# Replacements in a nanobody against the protease Prp

The target is the ribosomal processing cysteine protease Prp from Erysipelotrichaceae.

Target sequence: MIYVYLNQKDRQIGSVKITGHADSTTETLDLVCAEVSAVSVGILNAIDTLCEGSCLIQMESGFVSIEVQSNSDTLQIILKTLVIQLETIINTNKKYIKMIRREV

Starting nanobody, numbered sequentially along the chain: QVQLVESGGGLVQAGGSLRLSCAASERNLGGYTFGWFRQAPGKEREFVAAIRWFSGRTDYADSVKGRFTISRDNNKNTISLQMNSLKPEDTAVYYCAAVLFASSMRPESYYKHWGQGTQVTVSS

Backbone model:
């Protein structure tokens, strides 16, 4: 099971954490893990390229953590794009991936 | 997962140049940061230089800035370290290292994959 943890305050994303996308027991879960991994790497490169130094980032096999350190409108567009892409995956894979939203 | 093999070490006179190469065995390097670290006998391993594979963004230790250049070649999946104006204090074993994306490029503890190292000796 892949979990996406989203923390928000006043409609601004404060953090995104993704877990469970490295270990798969079925072919379908393997595909969902690959989709999540590709989206994650792409967004991390976008943050590094367009908003260098804005986030505390950790990435390992099956784990991604993005914590906002220096917010901007550009960074929020990138993070909202990540959330939309993850929601797109969830919409057709509800058995394998969930989003957990928290207002902080 | 990613395997790293360094080459290009050797003996060189002070003021000379060497080019180190690191071959990376991985299908997709786009999420990786690559670093060069070095360890002189009896000293702790220290950061030398790093590069983000995708963006090409670099960072250098103050002691090598202006003398060393890190680069990557997308076609060959290699990372290179051009070392110019070499000094005896540059004598060390040089290690190529990699991590799947991290916030900072400098901390050794972030790097998960390491090569075996290549010896660089700078004679006076």
């Amino acid at each position: 099971m892949i979990y996406v943890y989203l923390n928000q305050k006043d409609r601004q994303i404060g953090s995104v954490k993704i877990t469970g996308h490295a270990d798969s027991t079925t072919e379908t879960l393997d595909l969902v893990c690959a989709e999540v991994s590709a989206v994650s790497v792409g967004i991390l490169n976008a943050i590094d390229t367009l908003c260098e130094g804005s986030c505390l980032i950790q990435m390992e096999s099956g784990f991604v953590s993005i914590e906002v350190q220096s917010n901007s409108d550009t960074l929020q567009i990138i993070l909202k794009t990540l959330v939309i892409q993850l929601e797109t995956i969830i919409n057709t894979n509800k058995k394998y991936i969930k989003m957990i939203r928290r207002e902080v | 997962q990613v395997q790293l093999v360094e080459s290009g070490g050797g003996l060189v006179q002070a003021g000379g140049s060497l080019r180190l190469s690191c071959a990376a065995s991985e299908r997709n390097l786009g999420g990786y940061t690559f670093g060069w670290f070095r360890q002189a006998p009896g000293k702790e391993r220290e950061f030398v230089a790093a590069i983000r594979w995708f963006s090409g963004r670099t960072d250098y230790a103050d002691s090598v800035k202006g003398r060393f250049t890190i680069s990557r070649d997308n076609n060959k999946n290699t990372i290179s370290l051009q070392m110019n104006s070499l000094k005896p204090e540059d004598t060390a074993v040089y290690y190529c290292a990699a991590v799947l994306f991290a916030s900072s490029m400098r901390p050794e503890s972030y790097y998960k994959h390491w090569g075996q190292g290549t010896q660089v000796t700078v004679s006076s």

All structures here are predicted, and every binding outcome is computed from them rather than measured.

## R57N/S103H

In the R57N/S103H mutant, predicted recognition of the target is better than at the start. In the binder's CDR2, N57 trades arginine's salt bridges to target D48 and E52 for hydrogen bonds, while keeping the bond to the D48 backbone. In CDR3, H103 lies against target L56 and pairs backbone to backbone with target I57, and binder F101 gains a similar bond with target M59. Closer pairing with this target strand may help, though neither replacement can be credited alone. Both enter the running best.

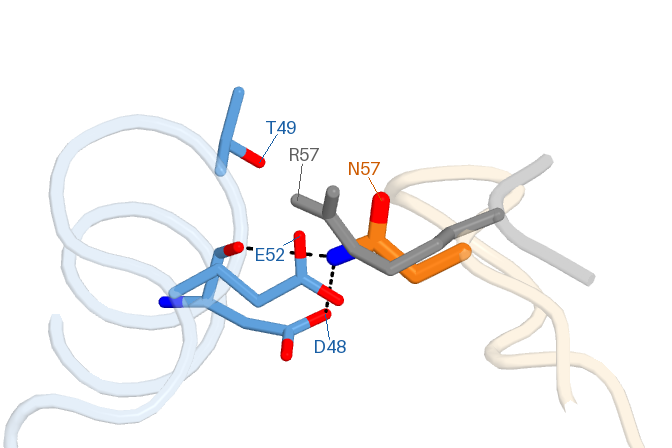
R57N beside target D48, T49 and E52, with the old side chain gray, the new one orange and target residues blue. Dashes in these pictures mark polar contacts in a single prediction; the text goes by what most predictions agree on, which may be fewer bonds.

## N57H/F101W

Mutant N57H/F101W shows a loss in predicted affinity. Binder H57 still hydrogen-bonds to target D48 and E52 but loses the D48 backbone. W101 no longer touches target I57, and the backbone pairing with target M59 and I57 disappears. The bulky indole may push CDR3 off the strand, although the histidine could also contribute.

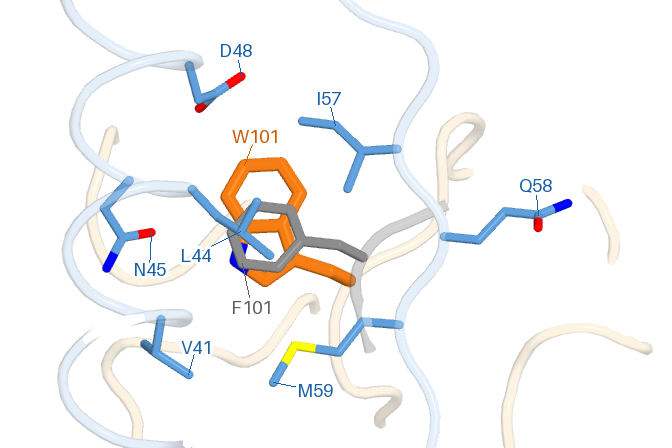
F101W among target L44, N45, D48, I57 and M59.

## G30L

The G30L form is predicted to perform far worse than the running best. Binder G30, in CDR1, hydrogen-bonds through its backbone to N45 on the target's helix. With leucine there, the complex cannot be modelled reliably. Such a close approach may leave little room for a side chain.

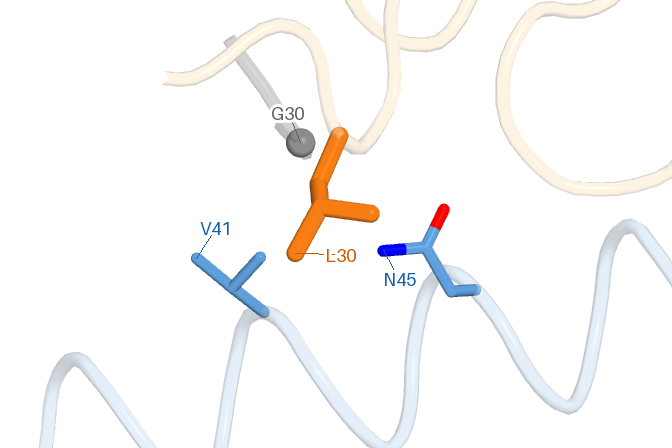
G30L near target V41 and N45.

## G30Y

With G30Y, computed affinity worsens sharply. Tyrosine also leaves the binder without a dependable placement. Since aliphatic and aromatic side chains fare alike, the contact with target N45 probably relies on glycine's small size or unusual backbone freedom.

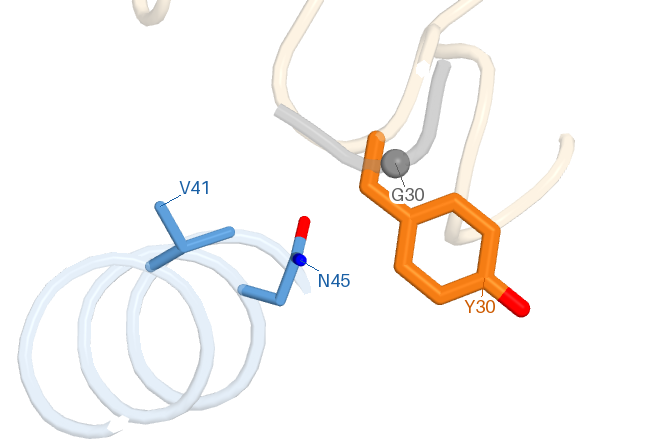
G30Y near target V41 and N45.

## A102R

With A102R in place, the binder is predicted to outbind the running best. The CDR3 alanine only grazes target I57 and Q58, whereas arginine lies along Q58 and forms a salt bridge with target E60. A long, positive side chain appears to reach an acidic partner that alanine leaves unused. R102 is carried forward.

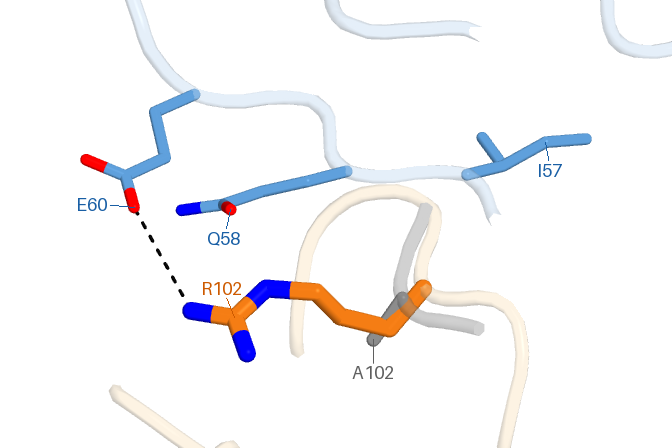
A102R beside target I57, Q58 and E60.

## N57T

In mutant N57T, predicted binding is diminished. Binder N57 hydrogen-bonds to target D48 and E52, while threonine makes only glancing contact with them. Polarity alone seems insufficient: the hydroxyl probably lacks the reach of asparagine's amide.

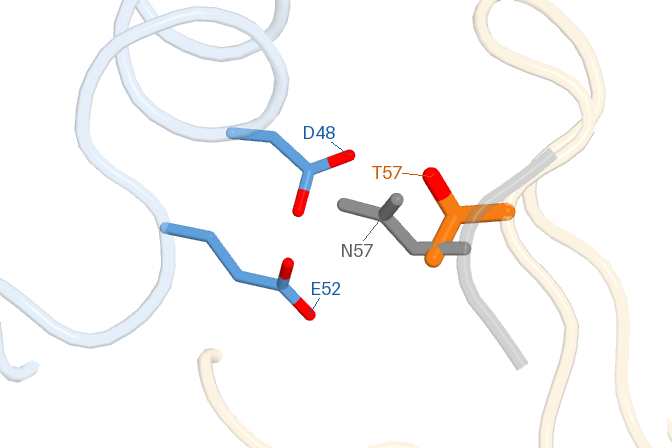
N57T beside target D48 and E52.

## S55T/F101G

In the S55T/F101G mutant, predicted recognition is much poorer. Before the change, binder S55 in CDR2 hydrogen-bonds to target D48, and F101 rests against target D48, I57 and M59. Afterward, no trustworthy arrangement emerges. Removing a central hydrophobic side chain is a plausible cause, but its effect cannot be separated from the threonine's.

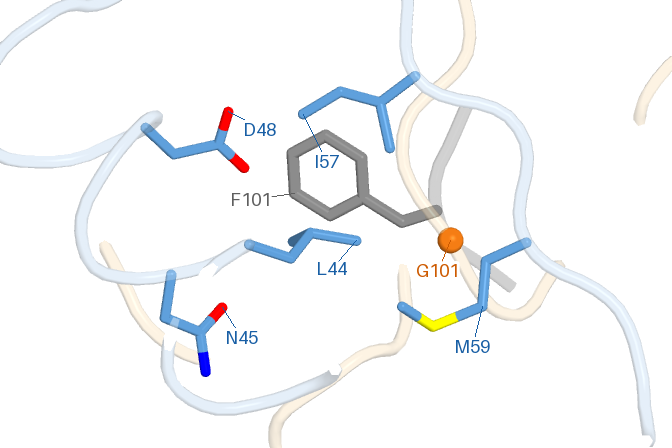
F101G among target L44, N45, D48, I57 and M59.

## F101M/H103S

Mutant F101M/H103S brings a gain in predicted affinity. Binder M101 gives up the ring's contacts with target D48, I57 and M59 and settles against target L44, preserving the backbone bond with M59. The restored S103 keeps histidine's contacts with target L56 and I57 and adds a hydrogen bond to the backbone of target C55. A flexible chain and a small hydroxyl may together fit the strand edge better than the rings do. Both join N57 and R102 in the running best.

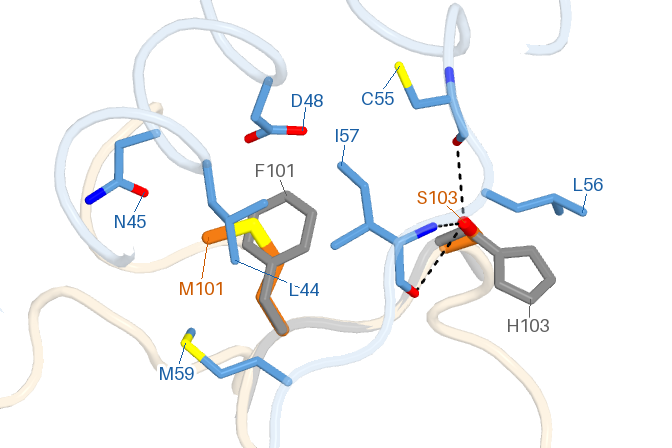
F101M/H103S with target L44, C55, L56, I57 and M59.

## S55G/R102Y

The S55G/R102Y form is expected to perform far worse than the running best. Binder G55 loses serine's hydrogen bond to target D48 and has no stable contact in its place. Y102 touches target Q58 and E60, but a neutral hydrogen bond to E60 replaces the salt bridge. Either weakened link to an acidic residue could account for the drop.

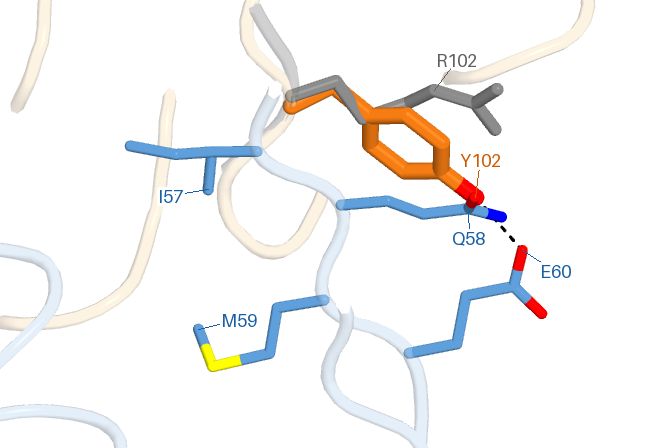
R102Y beside target Q58, M59 and E60.

## N57R/M101F

With N57R/M101F, modelled affinity worsens. Binder R57 regains salt bridges to target D48 and E52, and F101 spreads across target L44, N45, D48, I57 and M59. Meanwhile, binder R52 stops nestling against D48. The larger residues may crowd that site, and a richer set of contacts evidently need not mean a better prediction.

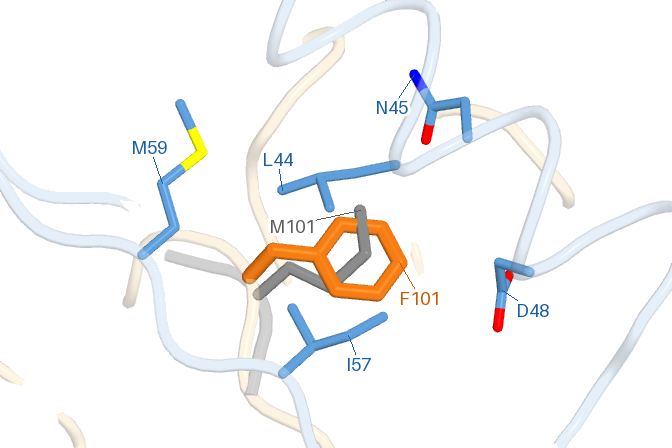
M101F among target L44, N45, D48, I57 and M59.

## S55T/L100I

With S55T/L100I in place, the binder is predicted to underperform the running best by a wide margin. Binder T55 retains the hydrogen bond to target D48 and presses against it, while binder R52 loses its close fit there and N57 its bond to the D48 backbone. In CDR3, I100 keeps leucine's contact with target M59 but loses E60, and M101 picks up target I57. Branching near the backbone, common to both new residues, may unsettle either site.

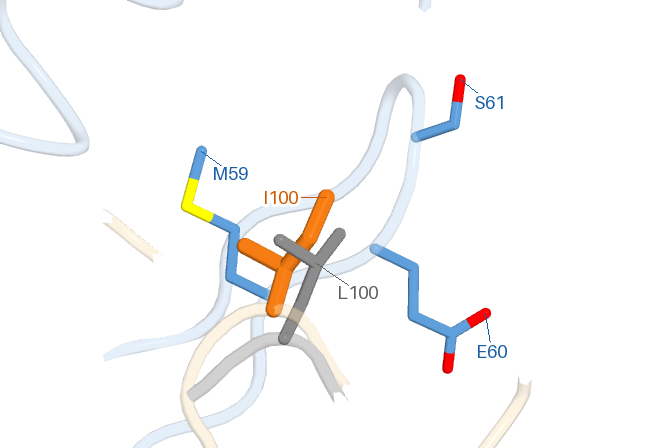
L100I beside target M59, E60 and S61.

## S103F

In mutant S103F, predicted binding is reduced. Binder F103 still touches target L56 and pairs with the backbone of target I57. It cannot, however, make serine's side-chain hydrogen bonds to the C55 and I57 backbone, which suggests that this strand edge prefers a polar partner to added hydrophobic surface.

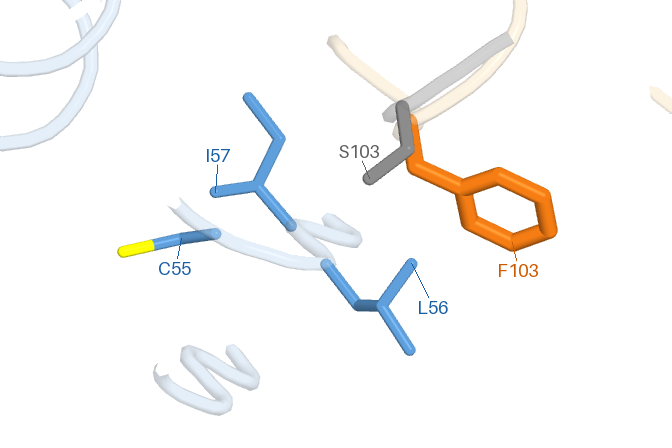
S103F beside target C55, L56 and I57.

## R52Y

In the R52Y mutant, predicted recognition is far poorer. Binder R52, in CDR2, lies against target D48 and forms a salt bridge with it. With the rigid, uncharged tyrosine, the binder's position becomes uncertain, suggesting that this charge pair helps anchor the complex.

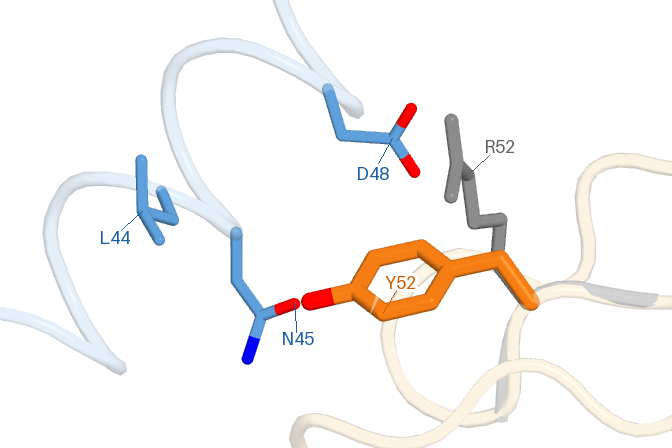
R52Y near target L44, N45 and D48, with the mutant laid onto the earlier design's pose.

## R52S/S103I

Mutant R52S/S103I shows a large loss in computed affinity, and no convincing complex is found. Binder S52 cannot supply the salt bridge to target D48, and I103 lacks the hydroxyl that bonds to target C55 and I57. The result agrees with R52Y and S103F, without revealing how much each replacement costs.

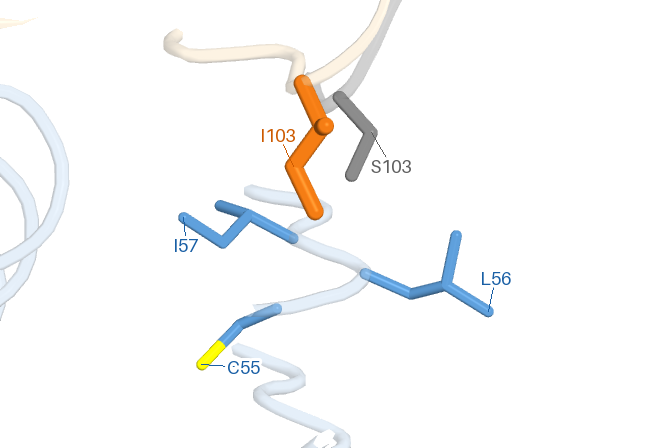
S103I near target C55, L56 and I57, with the mutant laid onto the earlier design's pose.

## L100I/S103R

The L100I/S103R form is predicted to fall far below the running best. The replacements alter the binder's contacts at both ends of the target strand, M59 and E60 at one and C55 to I57 at the other. Arginine may be too long for serine's place, but with no reliable model and both positions changed, the cause stays open.

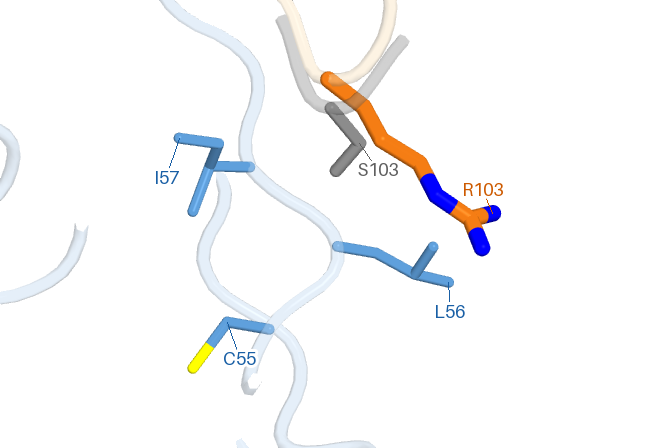
S103R near target C55, L56 and I57.

## L100I

With L100I alone, predicted affinity drops steeply. Binder L100 touches target M59 and E60, while isoleucine touches only M59. The residues are isomers, so shape is the likely reason: leucine branches farther from the backbone. This replacement could by itself explain much of the loss in the earlier mutants carrying it.

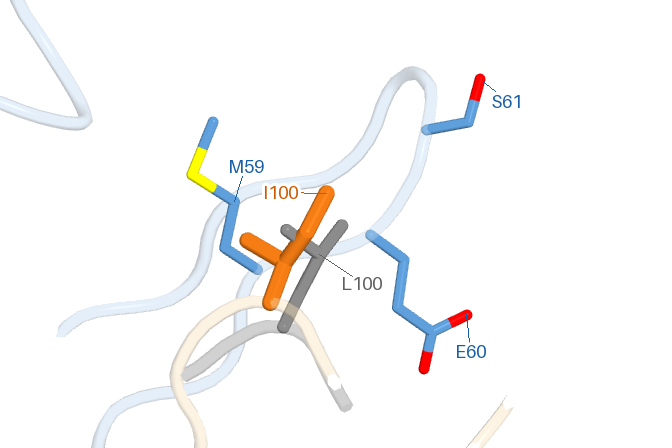
L100I alongside target M59, E60 and S61.

## G31D/F54L

With G31D/F54L in place, the binder is expected to underperform the running best. In CDR1, G31 only brushes target V41 and M59, whereas D31 sits against V41. In CDR2, L54 keeps phenylalanine's contact with target N45. The contacts give no clear explanation, though placing a charge beside a hydrophobic valine may be costly.

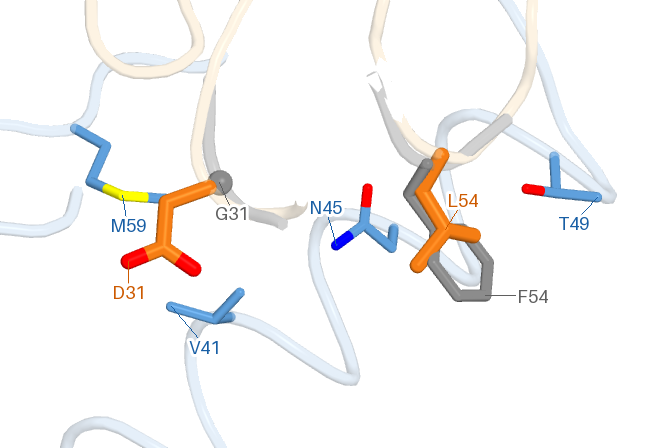
G31D/F54L with target V41, N45, T49 and M59.

## F54L/L100I

In mutant F54L/L100I, modelled binding is greatly diminished. Binder L54 again meets target N45, and I100 again misses target E60. Because L100I alone produces a large loss, this pair says little about leucine at position 54.

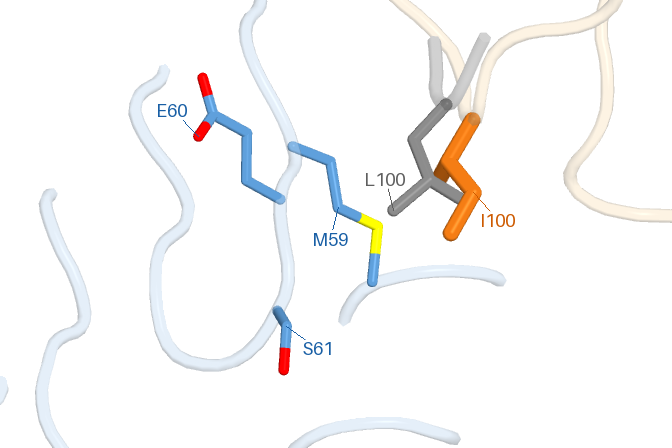
L100I next to target M59, E60 and S61.

## M101Y

In the M101Y mutant, predicted recognition is much poorer. Binder Y101 keeps the backbone bond with target M59, touches target I57 and D48, and hydrogen-bonds to D48, but it loses methionine's contact with target L44. Its hydroxyl may intrude on an aspartate already engaged by binder R52, S55 and N57.

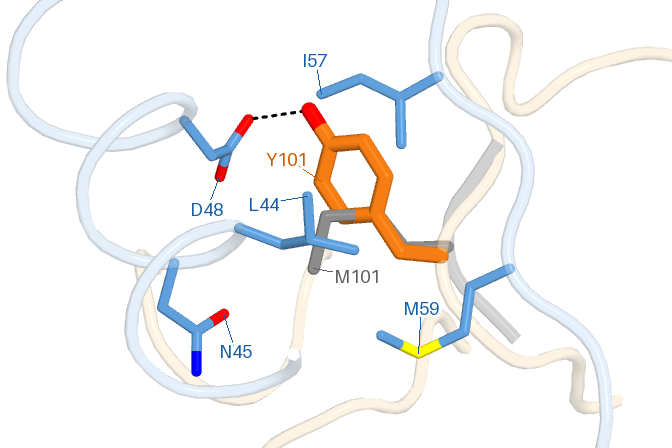
M101Y among target L44, N45, D48, I57 and M59.

## The final design

The overall best comes from the F101M/H103S mutant and differs from the start by R57N/F101M/A102R, with position 103 back at serine. Its interface is modelled with confidence, and its predicted binding is far better than the starting nanobody's.

Final sequence: QVQLVESGGGLVQAGGSLRLSCAASERNLGGYTFGWFRQAPGKEREFVAAIRWFSGNTDYADSVKGRFTISRDNNKNTISLQMNSLKPEDTAVYYCAAVLMRSSMRPESYYKHWGQGTQVTVSS

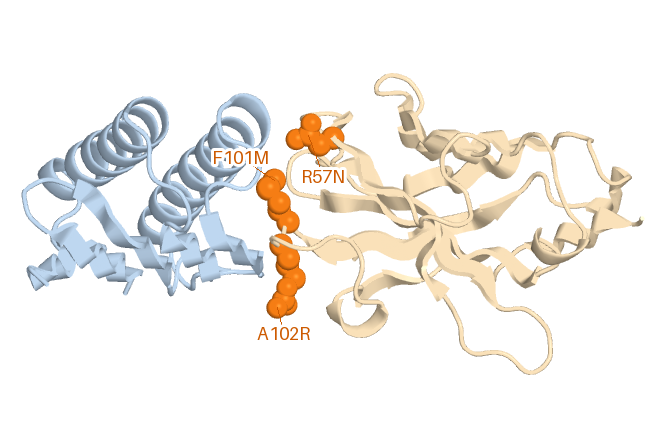
The whole final complex, with the target pale blue, the binder pale orange and side chains that differ from the start as orange spheres.

## What this target wants from a binder

On the target's helix and the adjoining loop, the predictions favor a precise polar network around D48 and E52. Arginine at binder position 52 supplies the salt bridge, and asparagine at 57 supplies hydrogen bonds. Serine at 55 also bonds to D48, although it is never changed alone. Near target N45, the models favor glycine at binder position 30, and the best design retains G31 and F54, on weaker evidence.

Along the target strand from C55 to E60, they favor a CDR3 that pairs backbone to backbone with I57 and M59. The preferred binder side chains are leucine at 100 against M59 and E60, flexible methionine at 101 against L44, positive arginine at 102 toward E60, and a small hydroxyl at 103 for the strand's backbone.

The predictions argue against bulk at binder position 30, loss of the arginine at 52, threonine at 57, isoleucine at 100, tyrosine at 101 and phenylalanine at 103. Throughout, they reward side chains of fitting shape and reach more consistently than larger ones that simply touch more of the target.